Side-chain changes in a minibinder against a CENP-V/GFA domain protein

A surface that mixes exposed aromatic rings, charged side chains and open backbone groups poses a chemical problem: a binder must cover the nonpolar parts while replacing the hydrogen bonds that the polar parts make with water. The site studied here, on a CENP-V/GFA domain-containing protein from Sphingomonadaceae, was such a surface. All the structures and binding outcomes described were computed, and none was measured.

Target sequence: MVRLRQSAKGRGAERCADCRIARSAAFEEGCLNLAITGGCQCSAVRYSLEGALPAAYACHCGECKKQSASAFSMSVAIDTANLRWTGDPAMFETVAFSGARKLCYFCANCGTRLWHRGSEDSAAASLKVGTLDDPAGIEPMGHLWVSKMQPGITIAKDVPAFDTQPDDVAAWRTSLVKR

Starting minibinder, 94 residues: GIVEEDKVVNFEGEDIPVLVYYPVHNPKIRVGQFKFKDKSYNLVLDIDGDLSLMEVDENDDDYDAGKIVKQYSPEEVKGMSFEEKIKLALKYLQ

Each variant carried one mutation in the binder and was compared with the parent, meaning the best design up to that point.

1. K67G removed a side chain in the binder's sixth strand that rested against target Asp167. The variant ranked lower and was set aside. Gly67 made a backbone-to-backbone hydrogen bond with Asp167, but the binder shifted on the target and several other contacts changed. Glycine's flexibility may have loosened the strand.

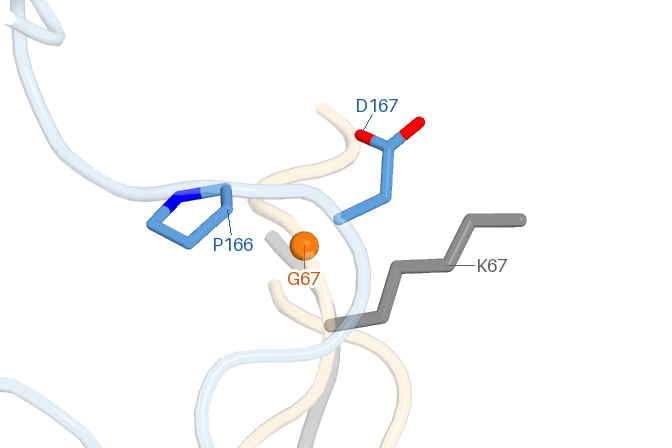
K67G beside target Pro166 and Asp167, with the old side chain gray, the new residue orange and the target residues blue. Only one of the repeated predictions is pictured each time, with dashes for its possible hydrogen bonds; only those that persist from model to model count as bonds in the text.

2. Y63D replaced a loop tyrosine that lay against target Ala96, Lys102, His116, Arg117 and Gly118 and hydrogen-bonded through its backbone to Ser98. The mutation was predicted to be tolerated, and the parent stayed. Asp63 kept the backbone bond and the Lys102 contact and added a hydrogen bond to His116, which perhaps offset the loss of the ring.

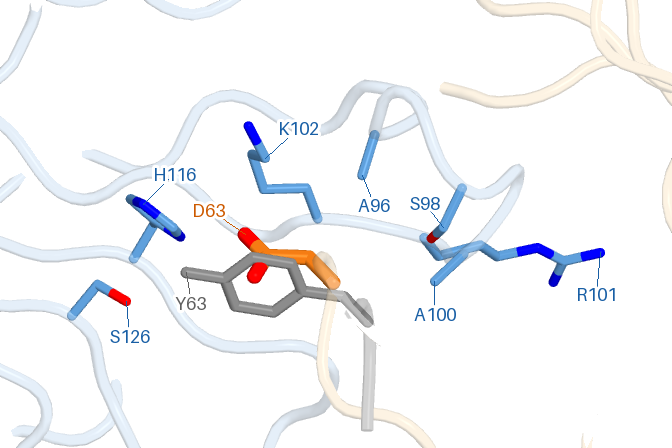
Y63D among target residues including Ser98, Lys102 and His116.

3. Q71H changed a sixth-strand glutamine that only grazed target Phe97, Trp145 and Thr164. Computed binding went up, and this variant became the parent. His71 packed against Thr164, while binder Asp50 reached target Trp145, and binder His25 and Asp48 gained hydrogen bonds to target Thr94 and the Gly62 backbone, respectively. Asp48 lost its salt bridge to target Lys148, and some packing on Phe97 disappeared. The more rigid imidazole may have seated the binder better overall.

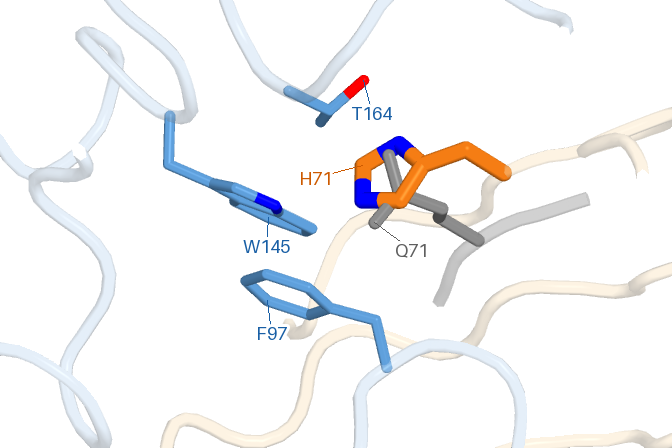
Q71H with target Phe97, Trp145 and Thr164.

4. D46T put threonine in the fourth strand, where aspartate had made marginal contact with target Trp145. The ranking was essentially unchanged, so Asp46 was retained. Thr46 touched target Phe97, while binder Ile68 lost its packing against target Asp167. A negative charge was apparently unnecessary at position 46.

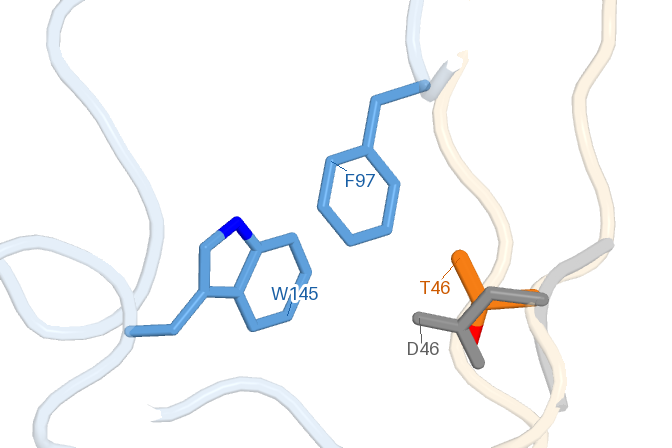
D46T with target Phe97 and Trp145.

5. D64S altered a loop aspartate that touched target Val169 and formed a salt bridge with Arg173. The variant ranked level with the parent and was not adopted. Ser64 hydrogen-bonded to Arg173, suggesting that a neutral polar group could stand in for the ion pair.

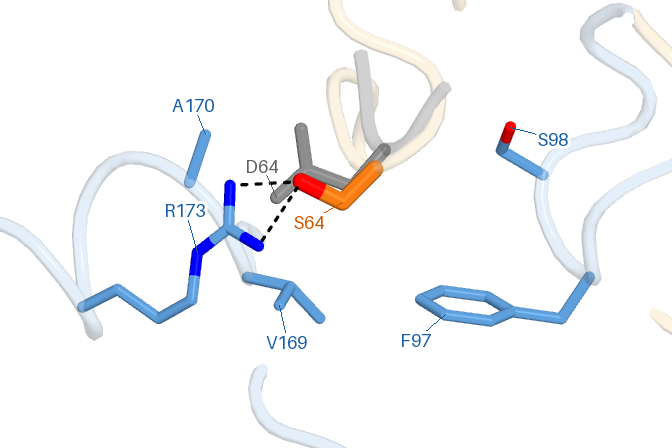
D64S near target Val169, Ala170 and Arg173.

6. N42H exchanged a fourth-strand asparagine that hydrogen-bonded to the backbone of target Ser98 and lay against Gly99. Computed binding held steady, and the parent was kept. Histidine reproduced both interactions, probably because a ring nitrogen could do the work of the amide.

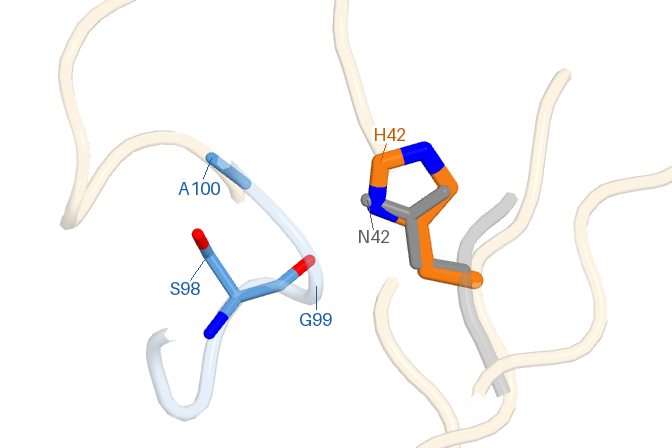
N42H beside target Ser98, Gly99 and Ala100.

7. D61Q lengthened and neutralized a loop residue that hydrogen-bonded to target Ser119 and touched Ser122. It was predicted to be tolerated but was not carried forward. Gln61 scarcely reached the target, while binder His71 gained contact with target Trp145. The aspartate's interactions may have been worth little more than those it could make with water.

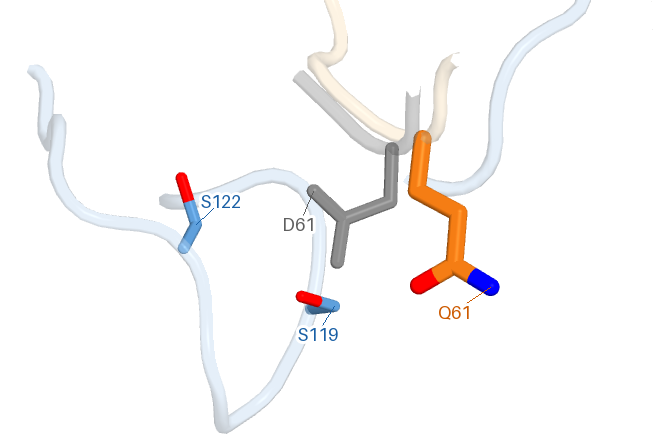
D61Q with target Ser119 and Ser122.

8. I2Y enlarged a first-strand residue that contacted target Glu93, Thr94 and Arg101. The variant was neither superior nor inferior by the score, and Ile2 stayed. Tyrosine added contact with target Val95 and hydrogen bonds to the backbones of Thr94 and Lys102. However, binder Tyr21 lost packing and binder His25 lost its hydrogen bond, so gains and losses plausibly cancelled.

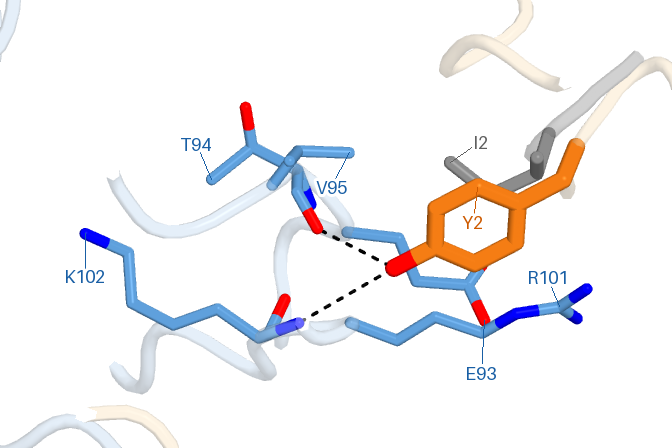
I2Y with target Glu93, Thr94, Val95, Arg101 and Lys102.

9. Y63S removed the ring that spanned target Ala96, Lys102, His116 to Gly118 and, in this parent, Ser126. Computed binding hardly moved, leaving the parent in place. Ser63 kept only the backbone hydrogen bond to target Ser98, while binder Asp62 and His71 picked up packing contacts. The ring thus seemed dispensable despite its broad footprint.

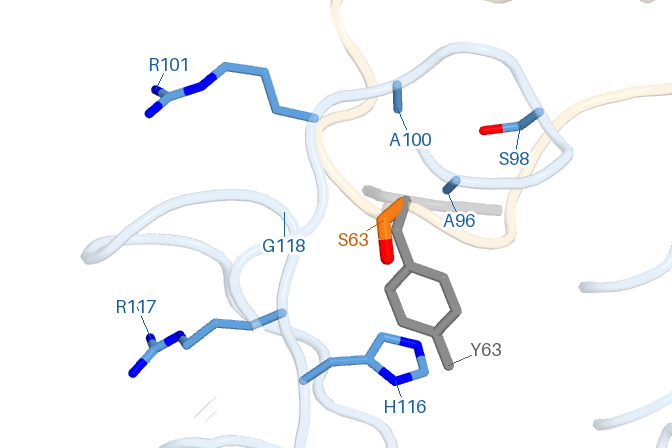
Y63S near target Ala96, Ser98, His116, Arg117 and Gly118.

10. I68L moved the branch point of a sixth-strand residue that packed against target Gln165 and Asp167 and shared a backbone hydrogen bond with the latter. The mutation was predicted to be advantageous and joined Q71H in the parent. Leu68 had the same partners, so the contacts did not explain the gain. Leucine's shape may simply have fitted with less strain.

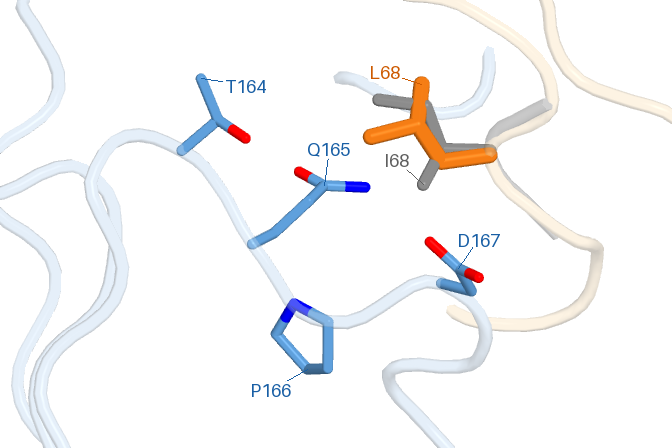
I68L alongside target Thr164, Gln165, Pro166 and Asp167.

11. Y63D was made in the new parent, where tyrosine still covered target Ala96, Lys102 and His116 to Gly118. The two designs ranked about equally, and Tyr63 remained. Asp63 bonded to target His116 and Ser98 and touched Arg117 and Gly118, although binder His25 and Leu68 lost contacts. Every residue tried here kept the backbone bond to Ser98, which may have accounted for the tolerance.

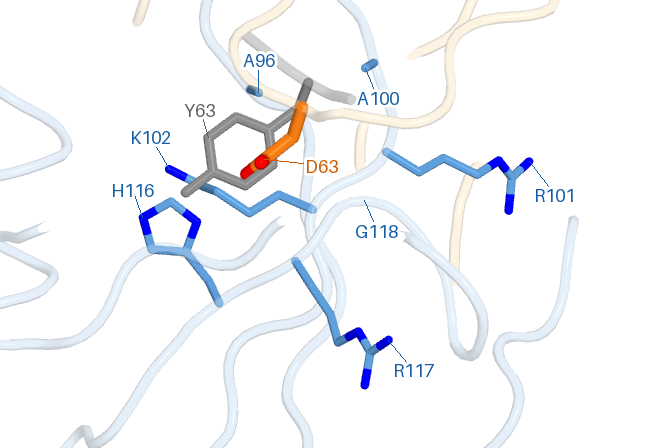
Y63D near target Lys102, His116, Arg117 and Gly118.

12. V44T swapped a methyl group for a hydroxyl on a fourth-strand residue lying against target Phe97. Computed binding was about the same, and valine was kept. Thr44 preserved that packing and hydrogen-bonded to the backbones of target Phe97 and Gly99. The new bonds probably just repaid the cost of stripping water from the hydroxyl.

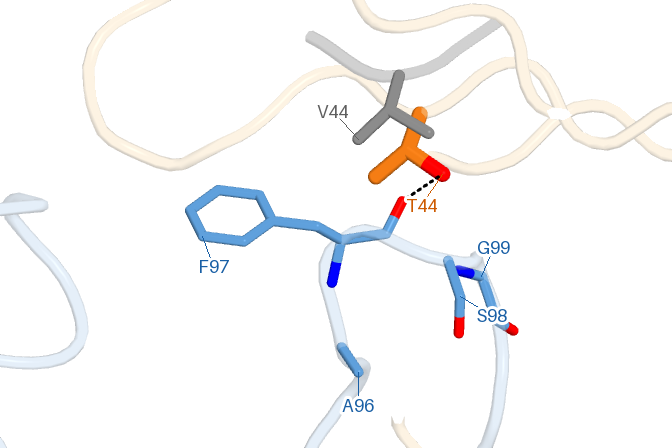
V44T beside target Ala96, Phe97, Ser98 and Gly99.

13. A65S added a hydroxyl to a loop alanine that only brushed target Ser98. The change was predicted to be tolerated, and the parent stood. Serine made the same faint contact, consistent with a position that contributed little to the interface.

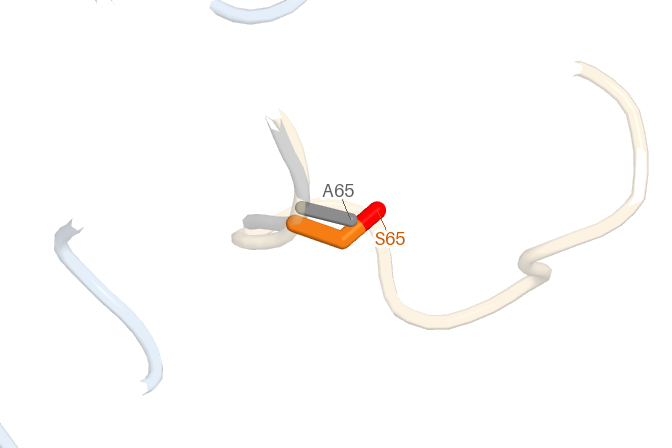
A65S, with no target residue close enough to be drawn.

14. S52D introduced a charge in the fifth strand, where serine lay at the fringe of target Trp145. Computed binding went down, and the variant was dropped. Asp52 engaged Trp145 no more closely, and binder Asp61 lost contact with target Ser122. These contacts explained little, but a carboxylate may have been poorly hydrated there or repelled by binder Asp50.

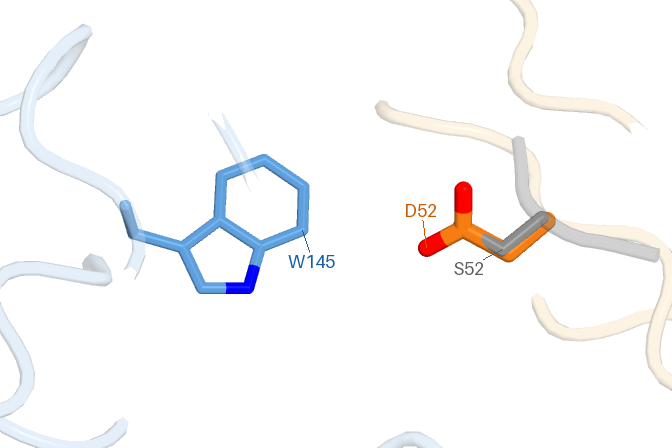
S52D with target Trp145.

15. N42Y placed a large ring where asparagine bonded to the backbone of target Ser98 and touched Gly99. This variant was inferior by the score and was discarded. Tyr42 packed against target Gly99 and Ala100 but lacked the hydrogen bond, and binder Tyr21 lost its packing on Gly99. Since histidine had kept both the bond and the ranking, the missing bond or the extra bulk was the likely cause.

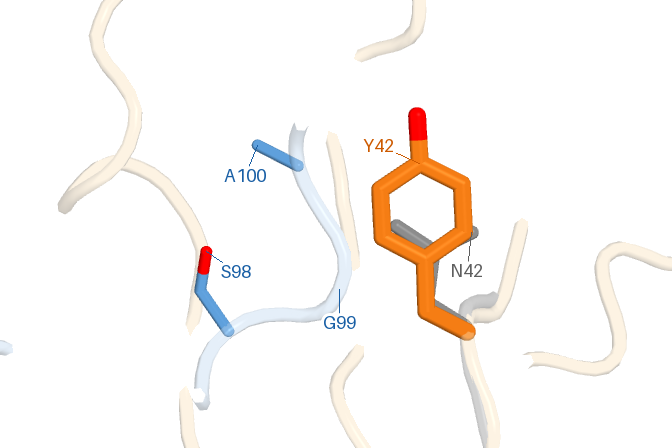
N42Y beside target Ser98, Gly99 and Ala100.

16. D46E added a methylene group to the aspartate that skirted target Trp145. The mutation was predicted to be damaging and was not kept. Glu46 reached target Phe97, but binder His25 and Asp48 lost their hydrogen bonds to target Thr94 and Gly62. Threonine had touched Phe97 without penalty, so the trouble probably lay in bringing a longer, charged side chain against the ring.

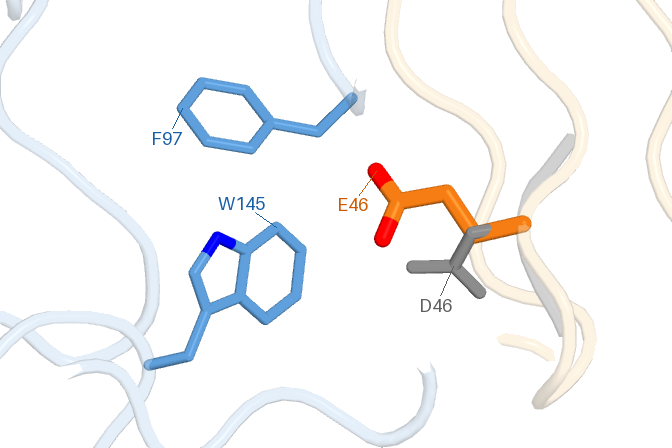
D46E with target Phe97 and Trp145.

The best design was variant 10, carrying Q71H and I68L. It ranked far higher than the starting design, and its interface was predicted with confidence.

Final sequence: GIVEEDKVVNFEGEDIPVLVYYPVHNPKIRVGQFKFKDKSYNLVLDIDGDLSLMEVDENDDDYDAGKLVKHYSPEEVKGMSFEEKIKLALKYLQ

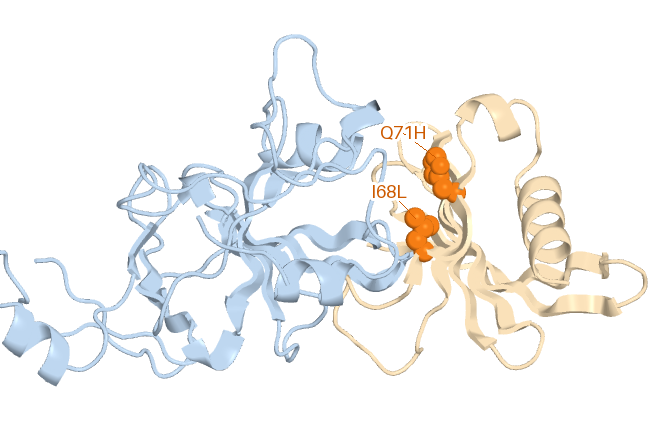
The whole final complex, with the target pale blue, the binder pale orange and the side chains that differ from the start shown as orange spheres.

Against this target, the predictions favored two side chains in the binder's sixth strand: histidine at 71, against target Trp145 and Thr164, and leucine at 68, along target Gln165 and Asp167. They also favored asparagine or histidine at binder position 42, hydrogen-bonded to the backbone of target Ser98. Binder Tyr21, Pro23, His25, Ile47, Asp48 and Asp50 supplied further modelled contacts, including a salt bridge from Asp50 to target Lys148, but were never varied.

Binder position 63 accepted large or small side chains while its backbone bond persisted, and the mutations tried at 2, 44, 61, 64 and 65 made little difference, even when they added hydrogen bonds. The predictions argued against glycine at 67, tyrosine at 42, and either aspartate at 52 or glutamate at 46, where short or uncharged side chains better suited the target's aromatic Phe97 and Trp145.